The binder in this exercise covers a stretch of exposed β-strands on an ester cyclase from Chloroflexota, reaching out to helices at the edges. The surface mixes threonines and acidic side chains with small nonpolar patches. Every structure and outcome here comes from computer prediction rather than from an assay.

Target sequence: MAPGRGRKMSKENKDIVRRFLTELQNNKNLEIINELVSDDFVGHTAEIRGTAELKKVVGDNLSAFPVATITIEAQASEDDLVFTRYTTEGVHEGVYRGVAPTMEPVSYTVDTIHHLAGGKITEGWRIVDRLDIVHQIGAVT

Starting binder, an antibody Fv: VH: QVQLVQSGAEVKKPGASVKVSCETSGYTFTDYGISWVRQAPGHGLEWMGWIKPDNGTTNYAQKLQGRVTMTTDTSTSTAYMELRSLRSDDTAVYYCARVKGLFMKLDYWGQGTLVTVSS VL: DIQMTQSPSSVSASVGDRVTITCRASQGVRSWLAWFQHKPGKAPKLLIYAAKRLQSGVPSRFSGSGSGTDFTLTISSLQPEDFATYYCQQNDDKRLTFGQGTRLEIK

Folding the sequences together gives this model.
């Protein structure tokens, strides 16, 4: 592979994922999914199939922490994969996994992997320590 | 690795203006805000305002409204604070600080710039 | 404007002591409160954010509590390097108002 081409594709893919995450999470823009995510999307961690299911899952998360902001800490890419670590900060203002709103502040790290093809996100993995979140909102001592 | 490096000390006469620079490195400049905070001799910290480099949005302390302008240059990752119509009670150390996340954490600070206003 | 009032204005304590500094807001600020340490000739340093959350790299002897209008910074076992002025700061209205400061002097 030519060095300049590989580096350009890597930057483009990282920029697409950065834009996806920030529009979705910081601007609450669910319609960004239609623009940047393939109709055939597969979310492996939550067994999501297609963009409609992705919107549903993201919408549910946003309802628990409606005033939430992410900060991207690091990104890396290899071939068609983009790895992103970000921090989410929010306030527990909606139901989270059966726990009624506590108004407690939360701060937690999320790690994602996204596969891209043709400038669109086709697959995703998301890792978060949910026990840590439950501890922060005071539902487990 | 995150650094905020401010311009050097300034001596000004009453009625003049001062523009302090804050050059940042080690992070993505447009992902974070920049806040300016000053401390006059014998006084506590006083918030002056903040700016969001990604869209130029500003918020200024009411006391300084009309006298302060905050700007950024994204090509150099540098923030600027200009204070006009200087008075002797504007003598202070001026700090820039990075603003992170929802809770607006001022997590990294510049070294400070002394501005002395004297006739 | 939201006003932040700290108490006491200064405190003198010995190494190993438990020290408590309070901060009162003129109106409710939820949990949107930070604590800073400021030493002469240095930039301020963030200690606590969101009332209770310890900033990365800050020793665990520092802790914060409170919500609404009344907040507390506690140093569980005072160390010689903790001599400084401490400031609370609210950001509930996106205007980052500081308290007047509490000077901690070590006997």
């Amino acid at each position: 592979m030519a060095p300049g081409r590989g580096r350009k594709m890597s930057k483009e893919n990282k920029d697409i994922v950065r834009r996806f995450l920030t529009e979705l999470q910081n601007n609450k823009n669910l319609e960004i999914i239609n623009e940047l995510v393939s109709d055939d999307f597969v979310g492996h961690t939550a067994e999501i199939r297609g963009t409609a299911e992705l919107k549903k899952v993201v919408g549910d998360n946003l309802s628990a922490f409606p005033v939430a902001t992410i900060t991207i800490e690091a990104q890396a890419s290899e071939d068609d994969l983009v790895f992103t670590r970000y921090t989410t900060e929010g306030v527990h203002e909606g139901v989270y996994r059966g726990v009624a709103p506590t108004m407690e502040p939360v701060s937690y790290t999320v790690d994602t992997i996204h596969h891209l093809a043709g400038g669109k996100i086709t697959e995703g993995w998301r890792i978060v320590d949910r026990l840590d979140i439950v501890h922060q909102i005071g539902a487990v001592t | 690795q995150v650094q905020l490096v401010q311009s050097g000390a300034e001596v000004k006469k009453p009625g003049a203006s001062v523009k302090v620079s804050c050059e940042t490195s080690g992070y993505t400049f447009t992902d974070y805000g920049i806040s300016w905070v000053r401390q006059a001799p014998g006084h506590g910290l006083e918030w002056m305002g903040w700016i969001k480099p990604d869209n130029g949005t500003t918020n200024y302390a009411q006391k300084l409204q009309g006298r302060v302008t905050m700007t950024t240059d994204t090509s150099t990752s540098t923030a600027y604070m200009e204070l006009r119509s200087l008075r002797s009670d504007d003598t202070a150390v001026y700090y820039c600080a990075r603003v992170k996340g929802l809770f607006m954490k001022l997590d990294y600070w510049g070294q400070g710039t002394l501005v002395t206003v004297s006739s | 404007d939201i006003q932040m009032t700290q108490s006491p204005s200064s405190v003198s304590a010995s190494v190993g002591d438990r020290v408590t500094i309070t901060c009162r807001a003129s109106q409710g600020v939820r949990s949107w409160l930070a604590w800073f340490q400021h030493k002469p000739g240095k930039a301020p340093k963030l200690l606590i954010y969101a009332a209770k959350r310890l900033q990365s790299g800050v020793p665990s002897r520092f802790s914060g509590s409170g919500s609404g209008t009344d907040f507390t910074l506690t140093i569980s076992s005072l160390q010689p390097e903790d001599f400084a002025t401490y400031y609370c700061q609210q950001n509930d209205d996106k205007r980052l108002t500081f308290g007047q400061g509490t000077r901690l002097e070590i006997k």

Residues are numbered sequentially along each chain, not by an antibody scheme. At the start, the binder's CDR-H3 loop lies across the target's strands around Thr71, Glu73 and Glu89. CDR-H1 reaches target Arg18, while CDR-L2 meets target Pro105 and Gln136.

Heavy-chain Phe103 in CDR-H3 rests on target Glu89 and Pro105, and light-chain Trp32 in CDR-L1 grazes target Val91. Does heavy-chain F103W/light-chain W32F do anything to predicted binding?

Prediction: Yes, it weakens it greatly, and the variant cannot be placed reliably on the target. Tryptophan may be too bulky at heavy-chain 103, though either mutation could be responsible.

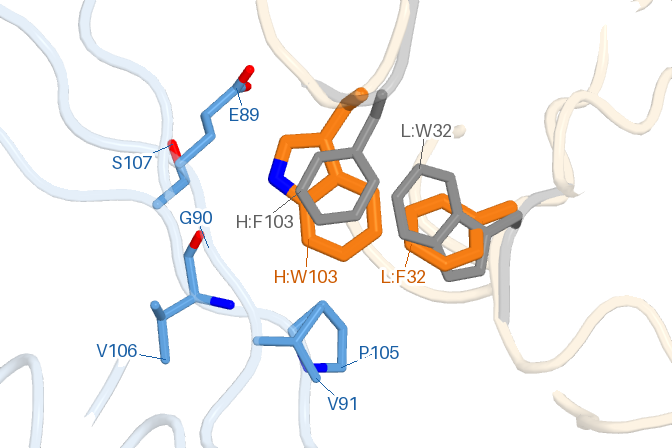
Heavy-chain F103W/light-chain W32F is overlaid on the earlier pose, with old side chains gray, new ones orange, and target residues including Glu89, Val91 and Pro105 blue. Here and below, any dashes link polar atoms that lie close in one sampled model; a bond that most other predictions lack is treated as absent in the text.

Heavy-chain Asp31 in CDR-H1 forms a salt bridge with target Arg18. Heavy-chain Leu102 in CDR-H3 sits against target Val67, Glu89 and Gly90, its backbone hydrogen-bonded to Glu89. Does heavy-chain D31Y/L102Y give better predicted affinity than the starting design has?

Prediction: No, far poorer affinity. No dependable pose emerges, perhaps because a charge pair disappears while a large ring crowds the leucine's site.

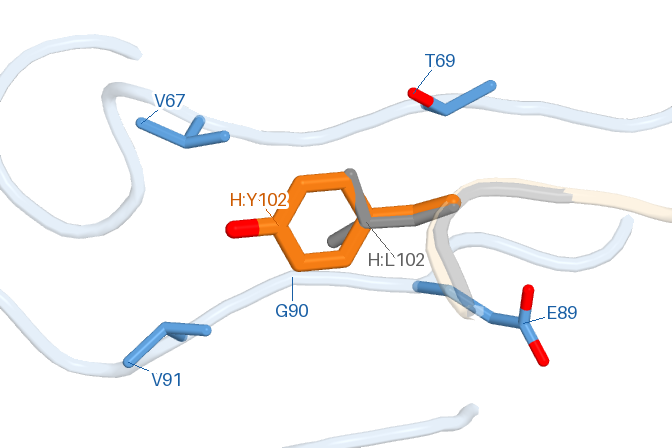
Heavy-chain L102Y is overlaid on the earlier pose beside target Val67, Glu89 and Gly90.

Heavy-chain Tyr32 in CDR-H1 leans on target Thr71, and heavy-chain Phe103 on target Glu89 and Pro105. Is heavy-chain Y32A/F103L an upgrade for modelled binding?

Prediction: No, it's a steep downgrade, with no trustworthy placement. Removing two aromatic rings probably sacrifices too much packing.

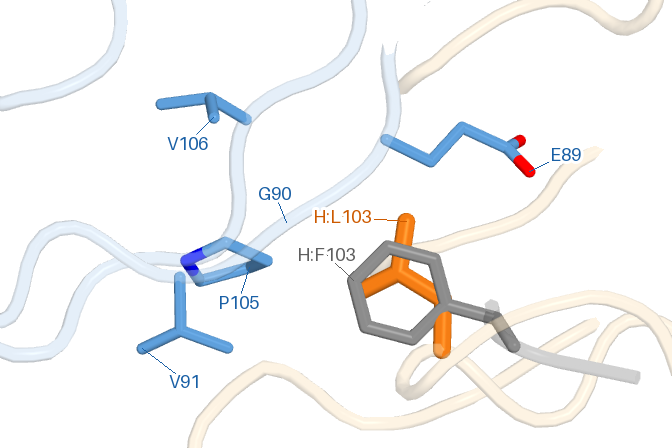
Heavy-chain F103L appears with target Glu89, Val91 and Pro105.

Light-chain Tyr49, a framework residue, brushes target Glu89 and Ser107, while light-chain Arg53 in CDR-L2 hydrogen-bonds to target Gln136. Does light-chain Y49L/R53P change computed binding at all?

Prediction: Yes, it weakens it sharply, leaving the pose uncertain. Proline cannot supply arginine's hydrogen bond and may also distort the loop.

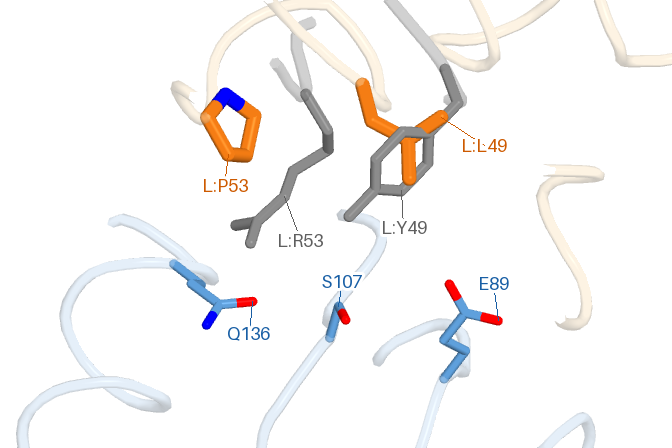
Light-chain Y49L/R53P appears with target Glu89, Ser107 and Gln136.

Heavy-chain Thr28 in CDR-H1 only just reaches target Arg18, whereas heavy-chain Phe103 lies against target Glu89 and Pro105. Does heavy-chain T28R/F103H offer better expected affinity than the best design so far?

Prediction: No, poorer affinity. The binder adopts a different pose, in which its His103 hydrogen-bonds to the backbone of target Asp40 and contacts Val42. Heavy-chain Arg28 finds no lasting partner. The more polar histidine may hold the original patch less well.

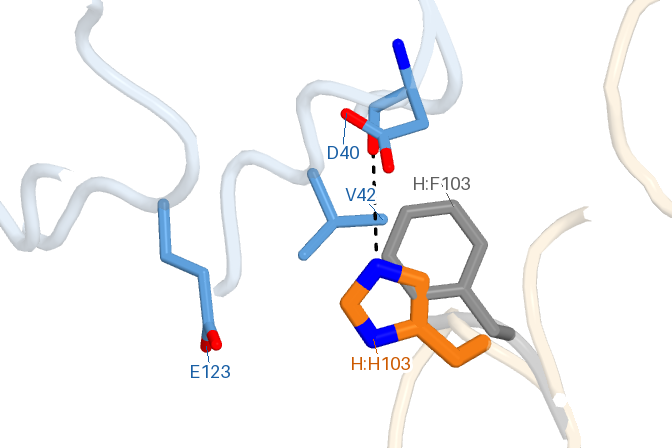
Heavy-chain F103H appears near target Asp40, Val42 and Glu123, with the old binder overlaid on the new pose.

Heavy-chain Lys105 in CDR-H3 makes a salt bridge with target Glu89, and light-chain Arg53 bonds to target Gln136. Is heavy-chain K105Y/light-chain R53T a predicted upgrade?

Prediction: No, it's a large downgrade, without a convincing complex. Giving up two long, positive side chains plausibly costs polar contacts on this acidic surface.

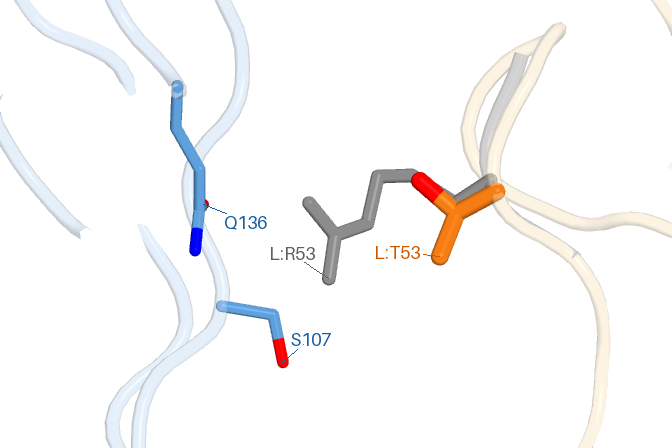
Light-chain R53T is overlaid on the earlier pose near target Ser107 and Gln136.

Heavy-chain Lys100 in CDR-H3 lies on target Thr71 and pairs with the charge of Glu73. Light-chain Ser31 in CDR-L1 has no consistent contact. Does heavy-chain K100Y/light-chain S31V affect modelled binding?

Prediction: Yes, it strengthens it, and both mutations carry forward. Heavy-chain Tyr100 lies across target Thr71, Glu73 and Glu89 and hydrogen-bonds to Glu73 and Thr87. Light-chain Val31 meets target Pro105, and heavy-chain Phe103 gains target Val91. The added packing and hydrogen bonds seem to outweigh the lost salt bridge, although neither mutation can be credited alone.

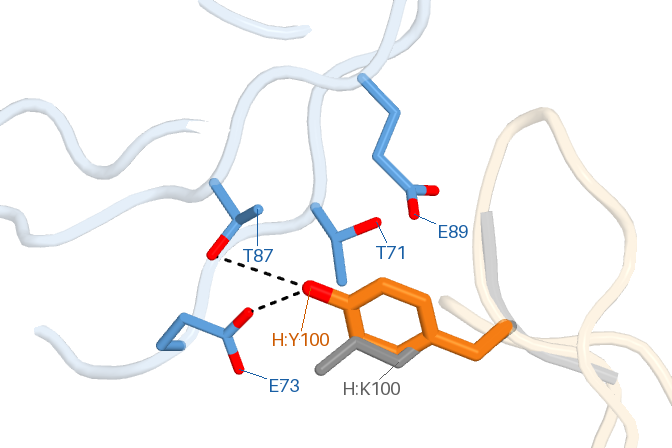
Heavy-chain K100Y appears with target Thr71, Glu73, Thr87 and Glu89.

Light-chain Arg53 now rests on target Pro105 and hydrogen-bonds to the backbone at Pro105 and Gln136. Heavy-chain Lys52 in CDR-H2 has no regular target partner. Does heavy-chain K52Y/light-chain R53K give better predicted affinity than the best design so far?

Prediction: Yes, better affinity, and both mutations stay. Light-chain Lys53 runs along target Pro105 and Val106 and hydrogen-bonds to Gln136, suggesting a closer fit. Heavy-chain Tyr52 also lacks a regular partner, so contacts do not explain any part it plays.

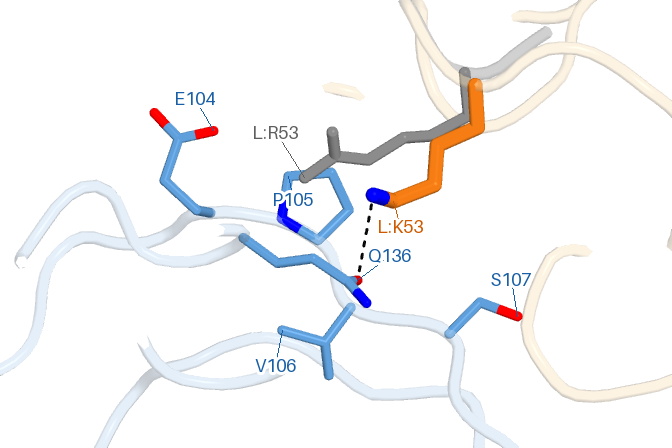
Light-chain R53K appears with target Pro105, Val106 and Gln136.

Heavy-chain Tyr32 still contacts target Thr71, and light-chain Arg30 in CDR-L1 skims target Glu93. Is heavy-chain Y32P/light-chain R30L an upgrade for computed binding?

Prediction: No, it's a severe downgrade, with no reliable pose. Proline restricts the backbone and may bend CDR-H1 out of shape.

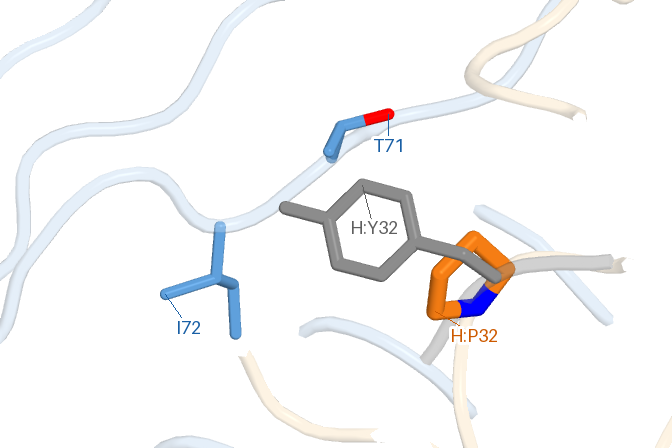
Heavy-chain Y32P is overlaid on the earlier pose beside target Thr71 and Ile72.

Heavy-chain Tyr32 and Tyr100 both touch target Thr71, and the latter hydrogen-bonds to target Glu73 and Thr87. Does heavy-chain Y32W/Y100F do anything to predicted binding?

Prediction: Yes, it weakens it greatly, and the placement becomes doubtful. Phenylalanine lacks the hydroxyl for those bonds, though the larger tryptophan could also be at fault.

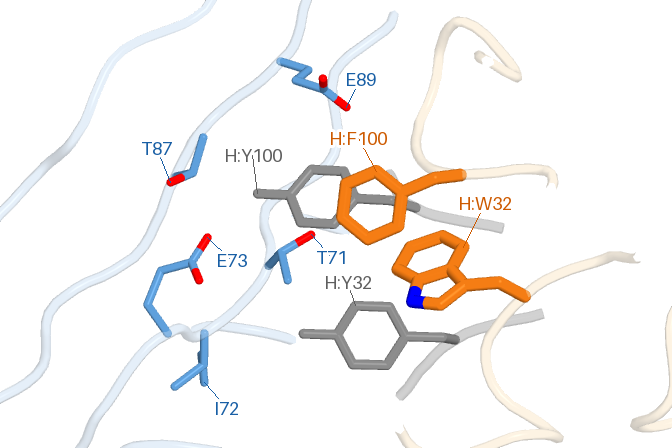
Heavy-chain Y32W/Y100F appears with target Thr71, Glu73 and Thr87.

Heavy-chain Tyr100 spans target Thr71, Glu73, Thr87 and Glu89, while heavy-chain Phe103 covers target Glu89, Val91 and Pro105. Does heavy-chain Y100W/F103D bring better expected affinity?

Prediction: No, much poorer affinity, and no credible pose. Aspartate may be repelled by target Glu89, and tryptophan is unlikely to reproduce tyrosine's hydrogen bonds.

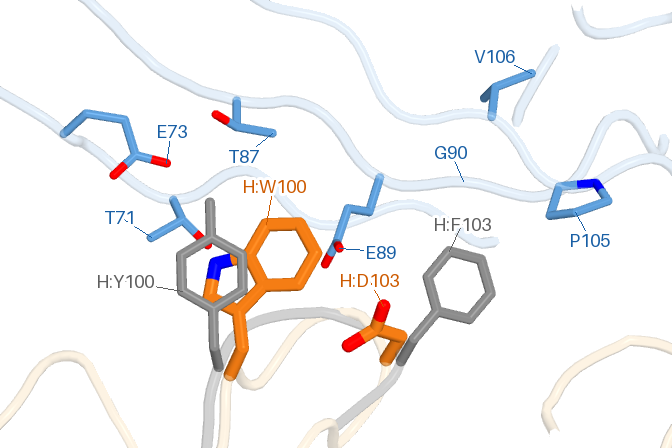
Heavy-chain Y100W/F103D is overlaid on the earlier pose near target Glu73, Glu89 and Pro105.

Heavy-chain Tyr100 has those same partners, and light-chain Tyr49 lightly contacts target Glu89 and Ser107. Is heavy-chain Y100N/light-chain Y49Q a modelled upgrade over the best design so far?

Prediction: No, it's a major downgrade, with the complex left uncertain. Asparagine can hydrogen-bond but probably lacks the reach and broad face of tyrosine.

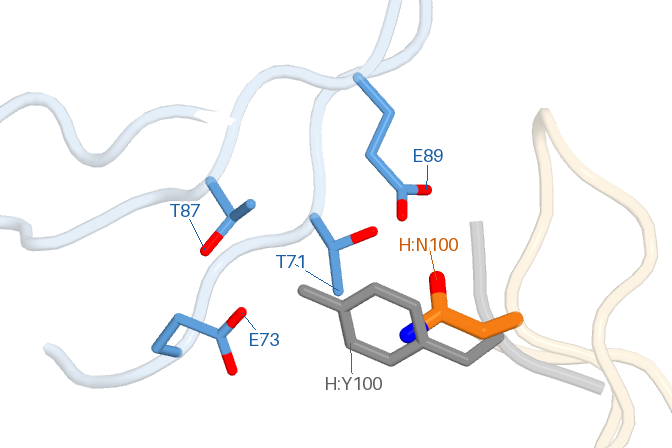
Heavy-chain Y100N is overlaid on the earlier pose near target Thr71, Glu73 and Thr87.

Heavy-chain Leu102 nestles against target Val67, Glu89 and Gly90, and light-chain Trp32 now also contacts that valine. Does heavy-chain L102N/light-chain W32F alter computed binding at all?

Prediction: Not really, it's about neutral, and neither mutation is kept. Heavy-chain Asn102 retains the loop's backbone bond to target Glu89, hydrogen-bonds to the target backbone at Val67 and Glu89, and sits against Thr69 and Glu89. Light-chain Phe32 meets target Val91, and heavy-chain Phe103 adds target Gly90. The new contacts apparently offset the lost ones.

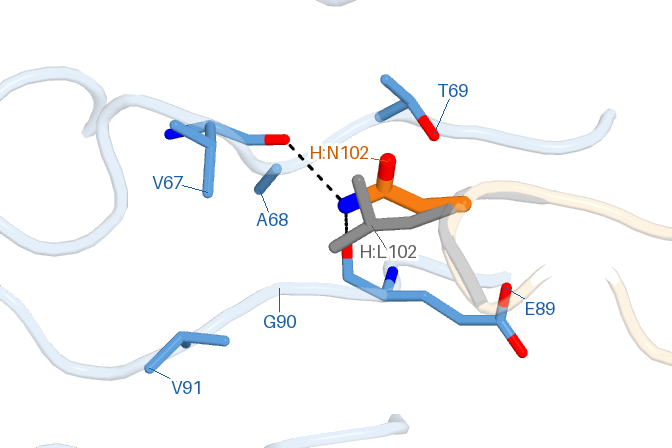
Heavy-chain L102N appears with target Val67, Thr69 and Glu89.

Heavy-chain Tyr32 rests on target Thr71, and light-chain Trp32 on target Val67. Does heavy-chain Y32L/light-chain W32Y give better predicted affinity than the best design so far?

Prediction: Yes, better affinity, and both mutations carry forward. Heavy-chain Leu32 only grazes target Thr71, and light-chain Tyr32 only brushes target Val67 and Val91. These lighter contacts do not explain the gain.

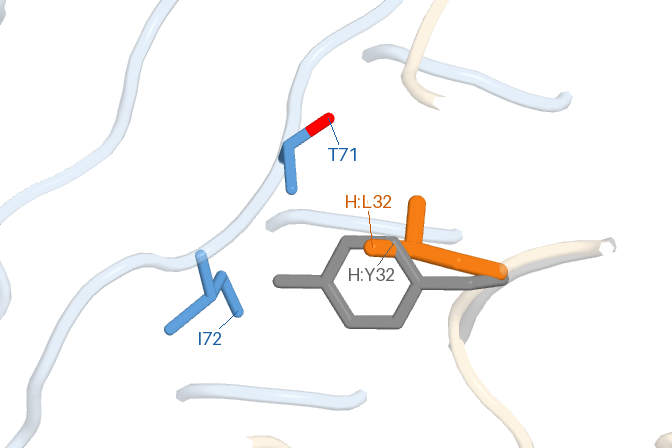
Heavy-chain Y32L appears with target Thr71 and Ile72.

Heavy-chain Gly101 in CDR-H3 skims target Thr69, Thr71 and Glu89, as light-chain Tyr32 does target Val67 and Val91. Is heavy-chain G101N/light-chain Y32T an upgrade for expected binding?

Prediction: No, it's a steep downgrade, with no secure placement. The loop may need glycine's small size or flexibility, and losing the light-chain ring may also matter.

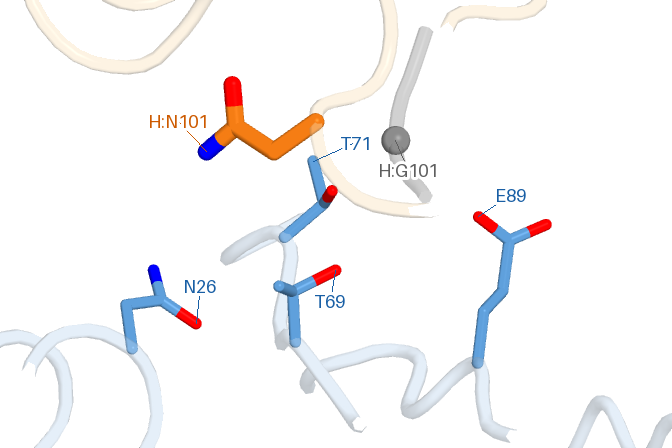
Heavy-chain G101N appears with target Thr69, Thr71 and Glu89.

Heavy-chain Leu102 contacts target Val67, Glu89 and Gly90, and its neighbour Phe103 covers target Glu89, Val91 and Pro105. Does heavy-chain L102W/F103L make any difference to modelled binding?

Prediction: Yes, it weakens it drastically, and no dependable pose remains. Tryptophan may overfill the first site while leucine underfills the second.

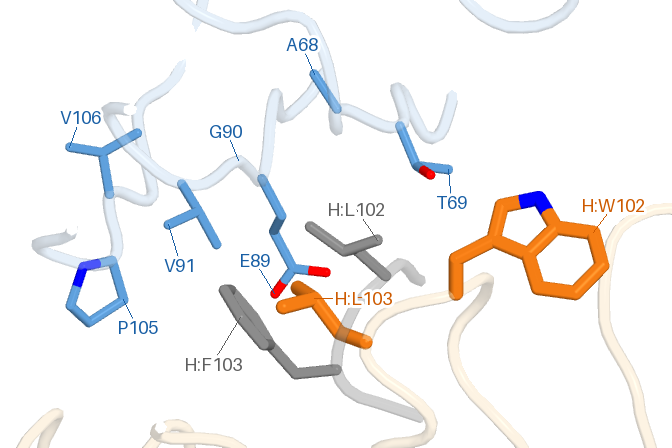
Heavy-chain L102W/F103L is overlaid on the earlier pose near target Glu89, Val91 and Pro105.

The best design overall carries heavy-chain Y32L/K52Y/K100Y and light-chain S31V/W32Y/R53K. It is predicted to bind far better than the start, with a confidently modelled interface.

Final sequence: VH: QVQLVQSGAEVKKPGASVKVSCETSGYTFTDLGISWVRQAPGHGLEWMGWIYPDNGTTNYAQKLQGRVTMTTDTSTSTAYMELRSLRSDDTAVYYCARVYGLFMKLDYWGQGTLVTVSS VL: DIQMTQSPSSVSASVGDRVTITCRASQGVRVYLAWFQHKPGKAPKLLIYAAKKLQSGVPSRFSGSGSGTDFTLTISSLQPEDFATYYCQQNDDKRLTFGQGTRLEIK

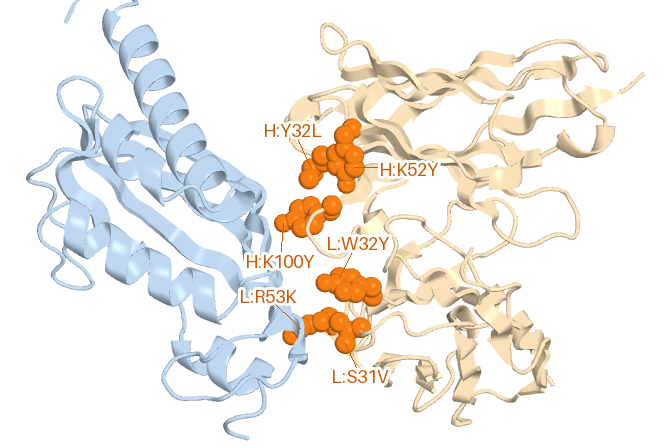
The final complex shows the target in pale blue, the binder in pale orange, and side chains that differ from the start as orange spheres.

So what does this target want? The predictions favor an interface centred on CDR-H3, with tyrosine at heavy-chain 100 offering a ring to the strands and a hydroxyl to target Glu73 and Thr87. Along the same loop, they favor glycine at 101, a modest side chain such as leucine or asparagine at 102, phenylalanine at 103 over target Val91 and Pro105, and lysine at 105 opposite target Glu89.

Around that centre, heavy-chain Asp31 pairs with target Arg18. Light-chain Ala50, Lys52 and Lys53 gather on target Pro105, with Lys52 forming a salt bridge to target Glu104 and Lys53 a hydrogen bond to target Gln136. Leucine at heavy-chain 32 and tyrosine at light-chain 32 are favored together.

The predictions argue against large rings at heavy-chain 102, prolines at heavy-chain 32 or light-chain 53, replacing heavy-chain Tyr100 or Phe103, and losing the salt bridges to target Arg18 and Glu89. Because every variant changes two residues, each of these single-position preferences remains an inference.